Designing a small binder for adenylate kinase

This site poses a problem of mixed chemistry: an exposed strand offers backbone hydrogen bonds, greasy side chains flank it, and a polar, glycine-rich loop lies at one end. The target is adenylate kinase from Bacillota, possibly just one domain of it, and the binder has 89 residues. Nothing here has been measured, and every structure and outcome comes from computational prediction.

Target sequence: MIILIAGASHTGKTVLAQKLLEKYKYPYLSIDHLKMGLIRSGNTELTPISDETELTTYLWPIVRKMIKTAIENKQNLIVEGCYIPFDWEK

Starting binder: ELFGYDEDYIYSIGSFIDEDGNTVDIYLIMDDENLATVFIFTDEEGEIDIILIFFNSKKEAYDFIENVVLPYMEEYGAEYKYVFDLLNQ

A model of the two together, with the target as the first chain:
């Protein structure tokens, strides 16, 4: 089971997200941590303050493949953060 | 169309207003490649956040809806639409 928590807002999403985290206790992937790791290791010229659309275009294909690998291996994972496009076409 | 899926693959489970005034819309997505539930949170300013759960099996989806989605909706007095027939093998 893969749980994807998308967005930066402080909506009621936090209540449900907290319930899911407490119930399932799955491994957690922070997209912000992934972003910072890729920038600091020199894998991109993007910066933490680059345009959100450019960051999404770079990060989402990576995150999507990580999710796909977890699904193929029947692993459980929580993925949280921004840079997730709302139109999730494969 | 929601998230690039045809309406034929998207089934509404329910909708309600949470304690902060956000609209919460809940869907089941089921096509040949995907089995998921989607929670869409829309605040009063129109900003959207999403919780999306991907399942490995219809049993996993059935169990999640029964044990997580329905109790969550009951906390807010929401009526749910029956979708369990779609998840029976």
């Amino acid at each position: 089971m893969i749980i994807l928590i998308a967005g930066a807002s402080h909506t009621g999403k936090t209540v449900l997200a907290q319930k899911l985290l407490e119930k399932y206790k799955y491994p957690y992937l922070s997209i912000d941590h992934l972003k910072m790791g890729l920038i600091r290791s020199g894998n991109t010229e993007l910066t933490p303050i680059s345009d959100e659309t450019e960051l999404t275009t770079y990060l989402w294909p990576i995150v999507r493949k990580m999710i796909k690998t977890a699904i193929e291996n029947k692993q459980n994972l929580i993925v949280e953060g921004c840079y997730i496009p709302f139109d999730w076409e494969k | 169309e929601l998230f690039g899926y045809d309406e034929d693959y998207i089934y509404s489970i329910g909708s309600f207003i949470d304690e902060d005034g956000n609209t919460v819309d809940i869907y089941l997505i089921m096509d040949d490649e995907n089995l998921a539930t989607v929670f869409i949170f829309t605040d009063e300013e129109g900003e959207i956040d999403i919780i999306l759960i991907f399942f490995n099996s219809k049993k996993e989806a059935y169990d999640f809806i029964e044990n997580v989605v329905l109790p969550y909706m009951e906390e807010y007095g929401a009526e749910y639409k029956y979708v369990f027939d779609l998840l029976n093998q």

Each candidate swaps residues in the working design, the best binder so far, and is compared with it.

What happens with E1N+F41E? Binder Glu1 has no steady contact, while Phe41, on the third strand, rests against target Gly12, Lys13 and Leu16.

Result: The candidate is predicted to bind better and becomes the working design. Asn1 hydrogen-bonds to target Arg64, and Glu41 packs and hydrogen-bonds with target Thr14. Either new polar contact could contribute.

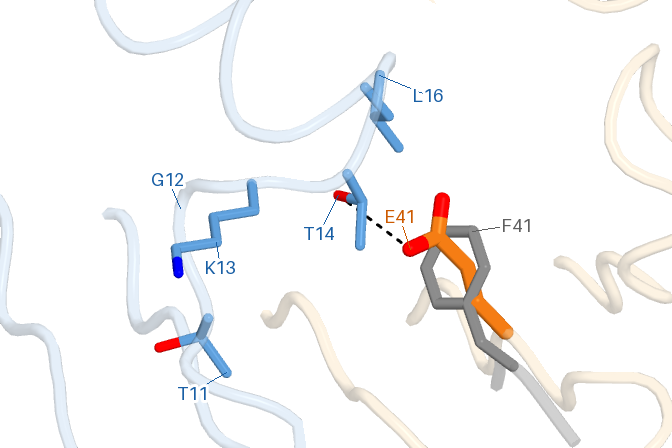
F41E near target Gly12, Lys13, Thr14 and Leu16, with the old side chain gray, the new one orange and target residues blue. Dashes in these pictures mark polar contacts in a single prediction; the text counts only contacts that most of the models share.

How does I50W+I53V+F54L fare? All lie on the binder's fourth strand, which pairs with the target's. Ile50 touches target Phe86 and Trp88, Ile53 touches Met1 and Ile3, and Phe54 touches Ile2 and Ile71.

Result: Predicted affinity increases, and all three swaps carry forward. Trp50 lies against target Ala6, Ile84 and Phe86, Val53 keeps the same partners, and Leu54 meets Ile2 and Trp88. The backbone pairing holds. Tryptophan's broad ring may cover this greasy patch better, though its share is not isolated.

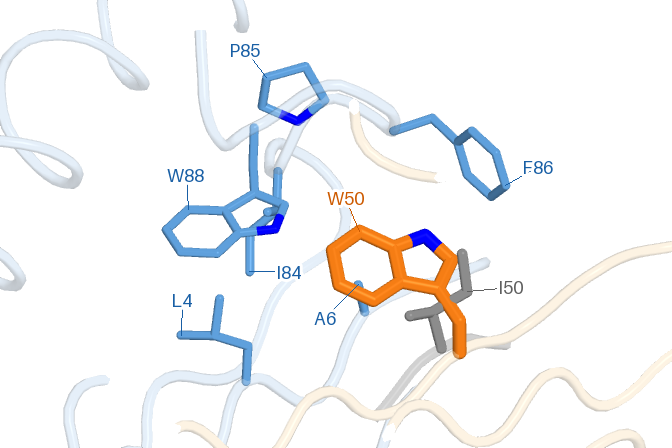
I50W among target Leu4, Ala6, Ile84, Phe86 and Trp88.

What about E41S+I51N? Binder Glu41 touches target Thr14, and Ile51 nestles among target Ile5, Leu16, Ala17 and Leu20.

Result: This pair is predicted to bind worse. Ser41 only grazes target Thr14, and Asn51 trades its packing for a hydrogen bond to that threonine, probably poor compensation for leaving a hydrophobic cluster.

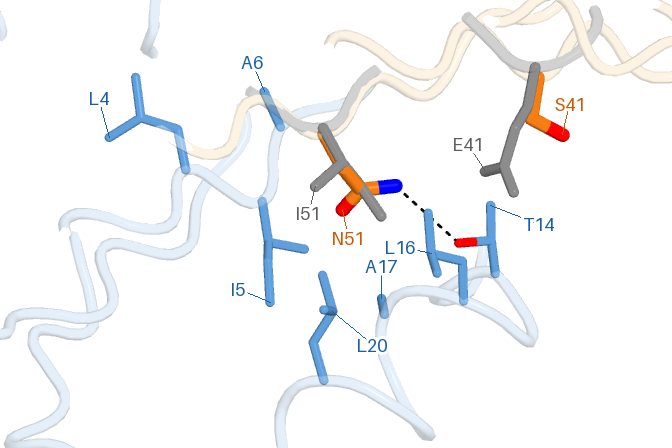
I51N and E41S near target Ile5, Thr14, Leu16, Ala17 and Leu20.

What does E60V do? Glu60, in the binder's helix, leans on target Met1.

Result: Predicted affinity decreases sharply. Val60 finds no steady partner, and binder Phe64 also loses target Met1. Glutamate's reach may help enclose the start of the target chain, and valine is also less comfortable in helices.

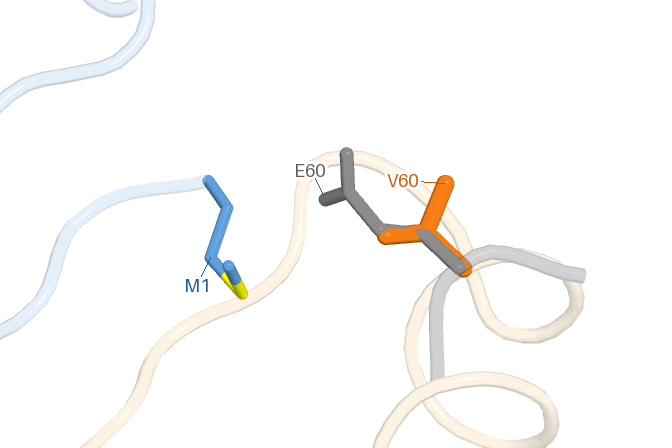
E60V beside target Met1.

And F55I? Phe55, on the binder's fourth strand, also contacts target Met1.

Result: The candidate is predicted to bind far worse, and it cannot be placed reliably on the target. Phenylalanine's shape may matter here, but without a trustworthy complex that remains a guess.

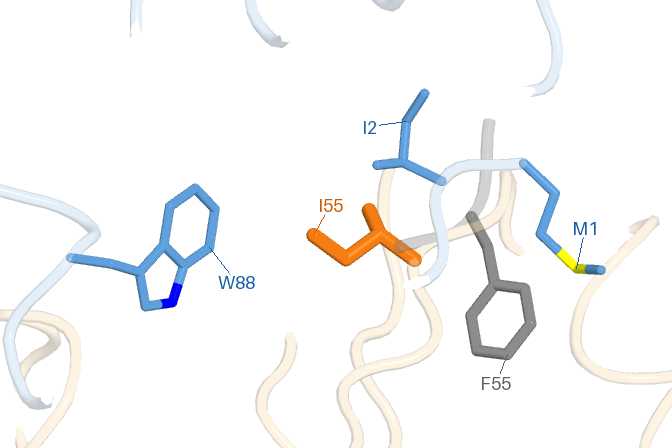
F55I laid onto the earlier design's pose, near target Met1, Ile2 and Trp88.

Where does E19Q+F39P+E60D lead? Binder Glu19 brushes target Val15, Phe39 rests on target Leu16, and Glu60 touches target Met1.

Result: Predicted affinity decreases steeply, and the binding position becomes uncertain. Proline lacks a backbone NH and may disrupt the third strand, while the shorter Asp60 may miss target Met1. Neither effect is isolated.

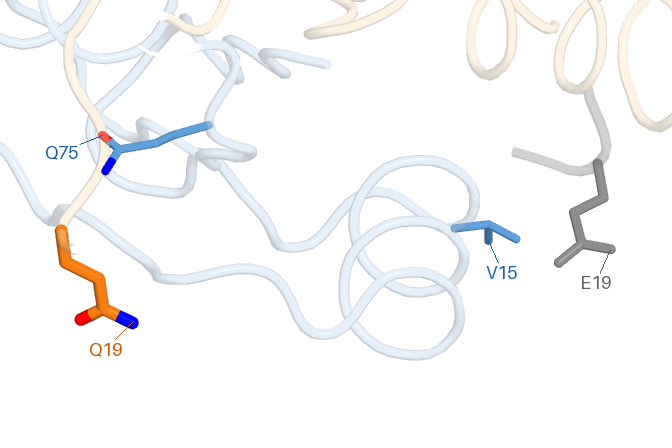
E19Q laid onto the earlier design's pose, with target Val15 and Gln75.

What follows from E41L+E75D? Binder Glu41 sits against target Thr14, and Glu75, in the helix, forms a salt bridge with target Lys19.

Result: Predicted affinity is essentially unchanged, so the working design stays. Leu41 still touches target Thr14 and Asp75 keeps the bridge, suggesting that position 41 does not need a charge.

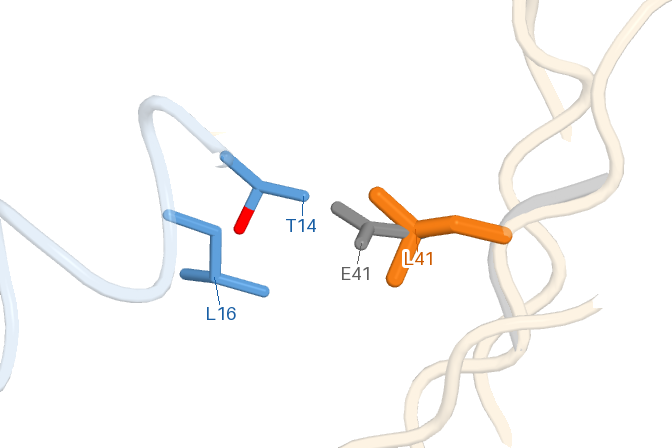
E41L near target Thr14 and Leu16.

How does W50Y+V53L compare? Binder Trp50 covers target Ala6, Ile84 and Phe86, while Val53 touches target Met1 and Ile3.

Result: The candidate is predicted to bind much worse. Tyr50 keeps the backbone bond but misses target Ile84. Leu53 retains its partners, yet binder Phe64 loses target Met1. Reduced coverage at 50 or crowding at 53 could be responsible.

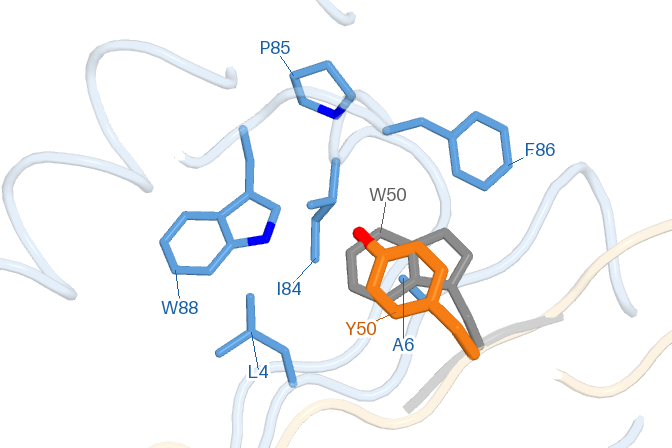
W50Y among target Ala6, Ile84, Phe86 and Trp88.

What comes of Y5F+E41F+L54F? Binder Tyr5 touches target Glu89, Glu41 touches target Thr14, and Leu54 packs against target Ile2 and Trp88.

Result: Predicted affinity decreases. Phe5 has no steady contact, Phe41 shifts to target Leu16, and Phe54 keeps Trp88 and its backbone bond but stops packing on Ile2. The missing tyrosine hydroxyl or altered strand packing may explain the decline.

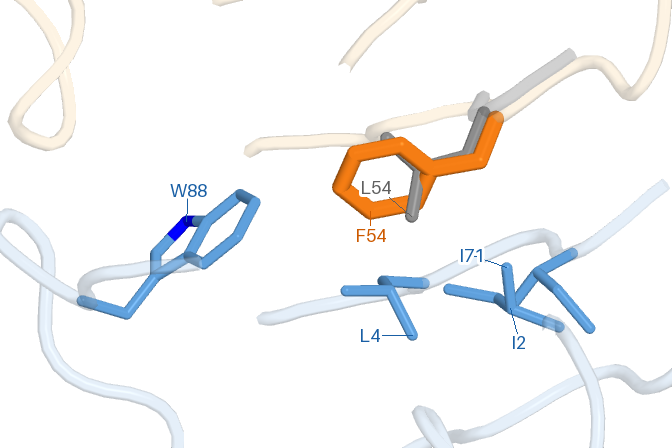
L54F near target Ile2, Leu4, Ile71 and Trp88.

What is the effect of N56Y? Asn56, in the loop after the binder's fourth strand, only skims target Met1, Ile71 and Lys74.

Result: This swap is predicted to bind better and joins the working design. Tyr56 packs against target Met1, Ile2, Ile71, Lys74 and Gln75, and hydrogen-bonds to the backbone of Ala70 and Gln75. A long ring with a polar tip seems suited to this greasy niche edged by backbone groups.

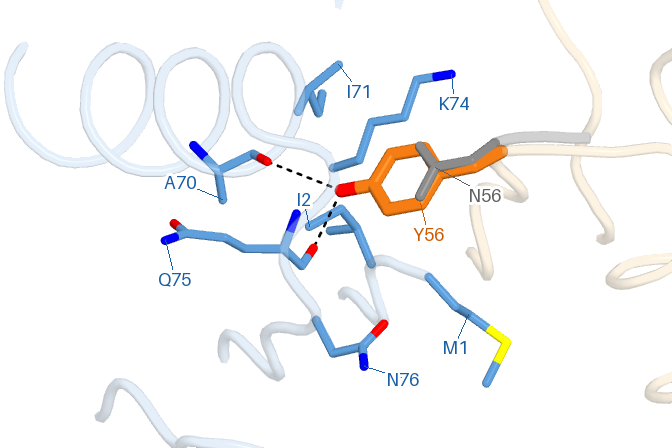
N56Y with target Met1, Ile2, Ala70, Ile71, Lys74 and Gln75.

How does S12V+E45N+L52H turn out? Binder Ser12 and Glu45 have no steady contacts. Leu52 pairs its backbone with target Leu4 and packs against Leu4 and Trp88.

Result: The candidate is predicted to bind worse. Val12 and Asn45 remain unengaged, while His52 keeps its partners and adds a hydrogen bond to target Trp88. Burying a polar ring may cost more than that bond returns, though the other swaps could contribute.

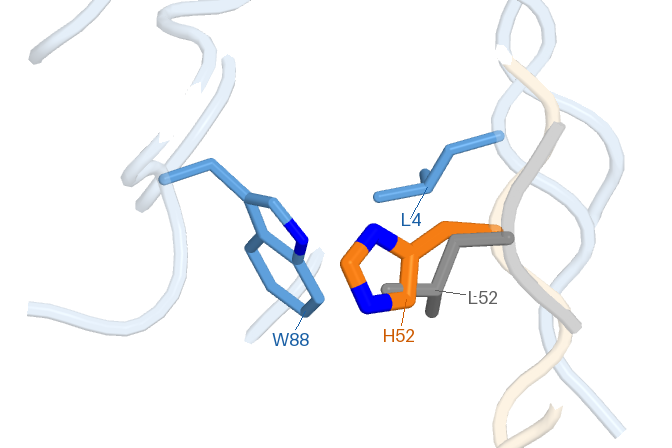
L52H beside target Leu4 and Trp88.

What happens with N67D? Asn67, in the binder's helix, has no lasting contact with the target.

Result: Predicted affinity holds about level, and the swap is not kept. Asp67 finds no partner either, so the added charge probably matters little.

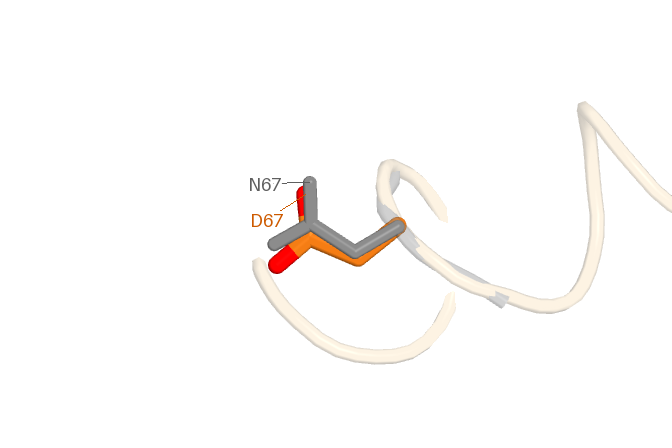
N67D, with no target residue close enough to draw.

What about F3M+N22D+E41W? Binder Phe3 touches target Phe86, Asn22 has no steady contact, and Glu41 touches target Thr14.

Result: Predicted affinity increases, and all three enter the working design. Met3 keeps target Phe86, Asp22 grazes His10, and Trp41 spreads across His10, Gly12, Lys13 and Leu16. Binder Asp43 and Asp49 also gain contacts with target His10. The large ring plausibly helps seat this loop, though no candidate tests it alone.

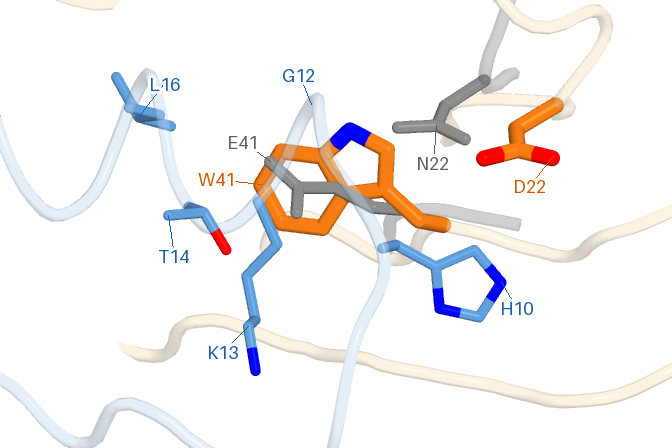
E41W and N22D near target His10, Gly12, Lys13 and Leu16.

Where does F39Y+D49S+I51T lead? Binder Phe39 touches target Leu16, and Ile51 fills the hydrophobic cluster around it. Binder Asp49 hydrogen-bonds to the backbone of target Ala8, Ser9 and His10 and forms a salt bridge with Lys13.

Result: This combination is predicted to bind far worse. All three new residues make only glancing contacts, with Tyr39 now near target Phe86 and Trp88, suggesting a shifted binder. Losing the charged anchor and greasy packing together is a likely cause.

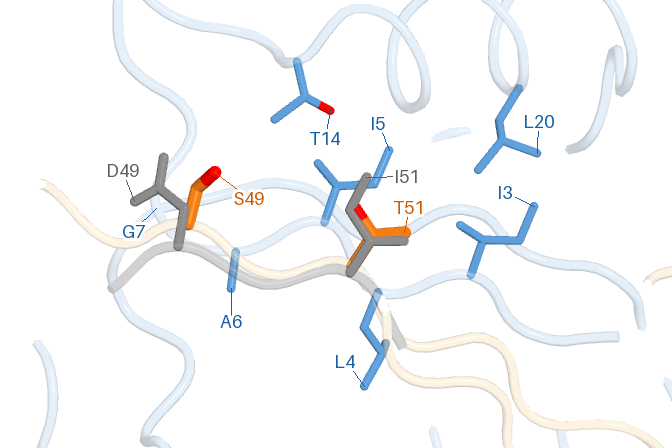
D49S and I51T near target Ile5, Ala6, Gly7, Thr14 and Leu20.

And N1S? Asn1, at the binder's tip, by now has no steady target contact.

Result: Predicted affinity barely moves, and the working design stands. Ser1 is equally unattached, consistent with a loose, tolerant chain end.

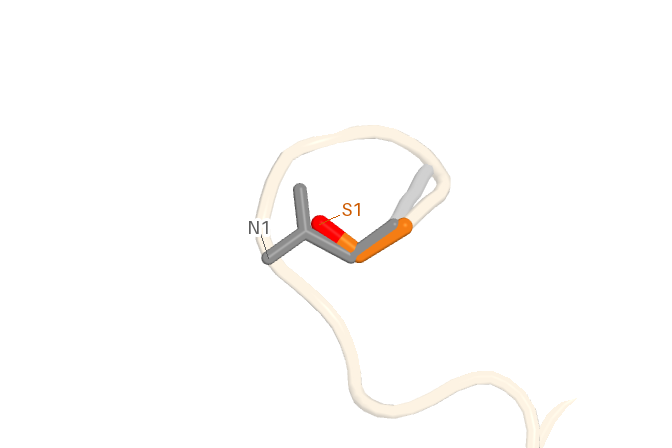
N1S, with no target residue near enough to show.

How does N34D+D49G+F64M fare? Binder Asn34 hydrogen-bonds to target Glu89, Asp49 grips the glycine-rich loop, and Phe64 touches target Met1, Leu20 and Tyr24.

Result: Predicted affinity decreases. Asp34 forms a salt bridge with target Lys90, but Gly49 merely brushes the loop and Met64 loses target Met1. Such loops typically cradle phosphate, so removing a carboxylate that may mimic it is plausibly costly.

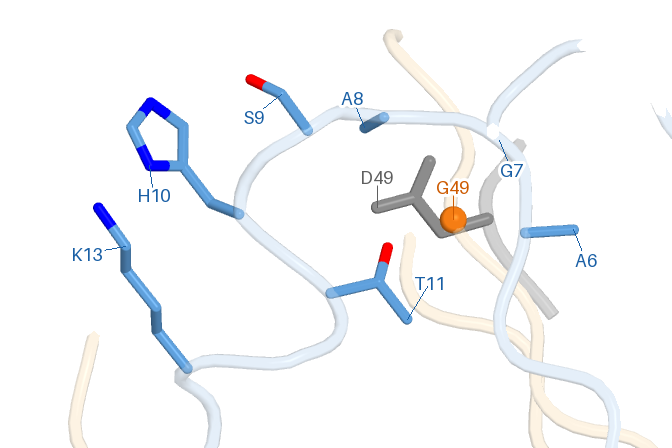
D49G beside the target loop, including Ala8, Ser9, His10 and Lys13.

What does F39W+F55M+Y72P do? Binder Phe39 and the helix residue Tyr72 both touch target Leu16, while Phe55 touches target Met1.

Result: The candidate is predicted to bind worse. Trp39 and Met55 keep their partners, but Pro72 loses contact and binder Glu75 loses its bridge to target Lys19. Proline may distort the helix carrying both positions.

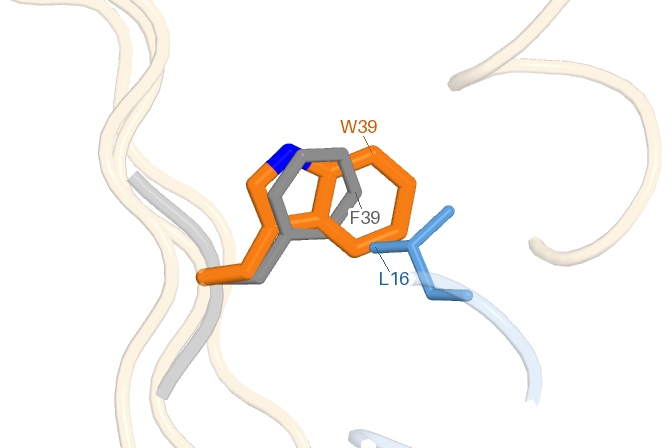
F39W beside target Leu16.

What follows from S12T+L54H+N67D? Binder Ser12 and Asn67 lack steady contacts, while Leu54 pairs with target Ile2 and packs against Ile2 and Ile71.

Result: The candidate is predicted to bind about as well and is not adopted. His54 preserves those contacts, Thr12 stays unengaged, and Asp67 skims target Lys23. Position 54 may tolerate some polarity while the backbone pairing survives.

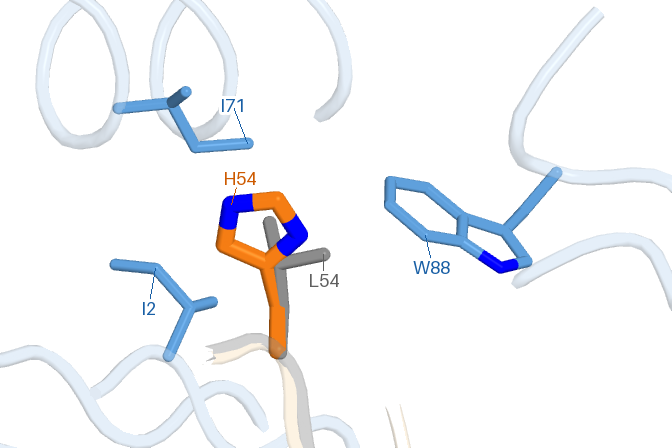
L54H near target Ile2, Ile71 and Trp88.

How does F55Y+Y56L+V68K compare? Binder Phe55 touches target Met1, Tyr56 occupies the niche by target Ile71 and Gln75, and Val68 rests on target Lys23 and Tyr24.

Result: Predicted affinity decreases greatly, with no dependable binding position. Leu56 cannot make tyrosine's side-chain hydrogen bonds, Lys68 may repel target Lys23, and Tyr55 adds a hydroxyl beside a greasy partner. These possibilities cannot be separated.

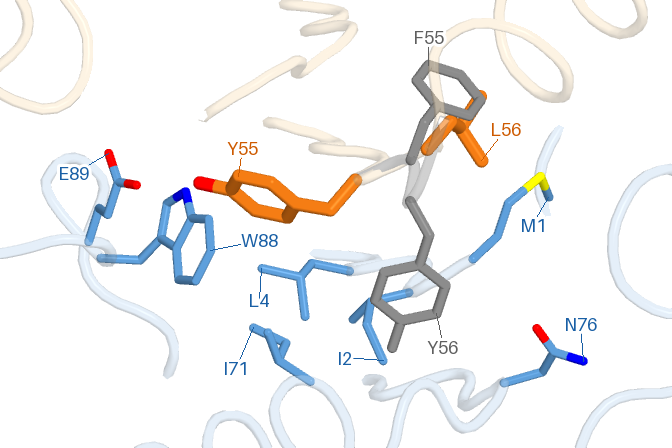
Y56L and F55Y laid onto the earlier design's pose, near target Met1, Ile2, Ile71 and Trp88.

The best design overall carries E1N+F3M+N22D+E41W+I50W+I53V+F54L+N56Y. It is predicted to bind far better than the start, with a confidently modelled interface.

Final binder: NLMGYDEDYIYSIGSFIDEDGDTVDIYLIMDDENLATVFIWTDEEGEIDWILVLFYSKKEAYDFIENVVLPYMEEYGAEYKYVFDLLNQ

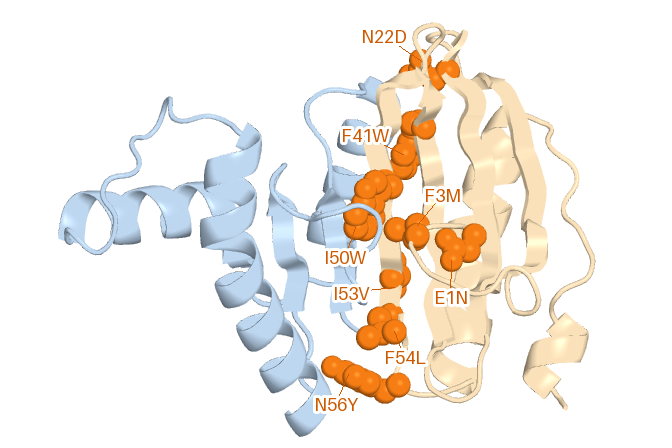
The final complex, with the target pale blue, the binder pale orange and side chains that differ from the start as orange spheres.

What does this target want? The predictions favor a binder strand whose positions 50, 52 and 54 pair with the backbone of target Ala6, Leu4 and Ile2. They favor tryptophan at binder position 50, hydrophobic side chains at 51 to 53, and Asp49 facing the target's phosphate-binding loop and Lys13, with Trp41 alongside. At the other end, binder Phe55, Glu60 and Phe64 surround target Met1, while Tyr56 combines packing with hydrogen bonds. The evidence is clearest at 55, 56 and 60, each changed alone; elsewhere it mostly comes from combined swaps.

The predictions argue against shortening Glu60, replacing Phe55, removing the carboxylate at 49, making 51 or 52 polar, and putting proline into the binder's contacting strands or helix. Positions 1 and 67 appear tolerant, and a new hydrogen bond or salt bridge does not by itself ensure higher predicted affinity.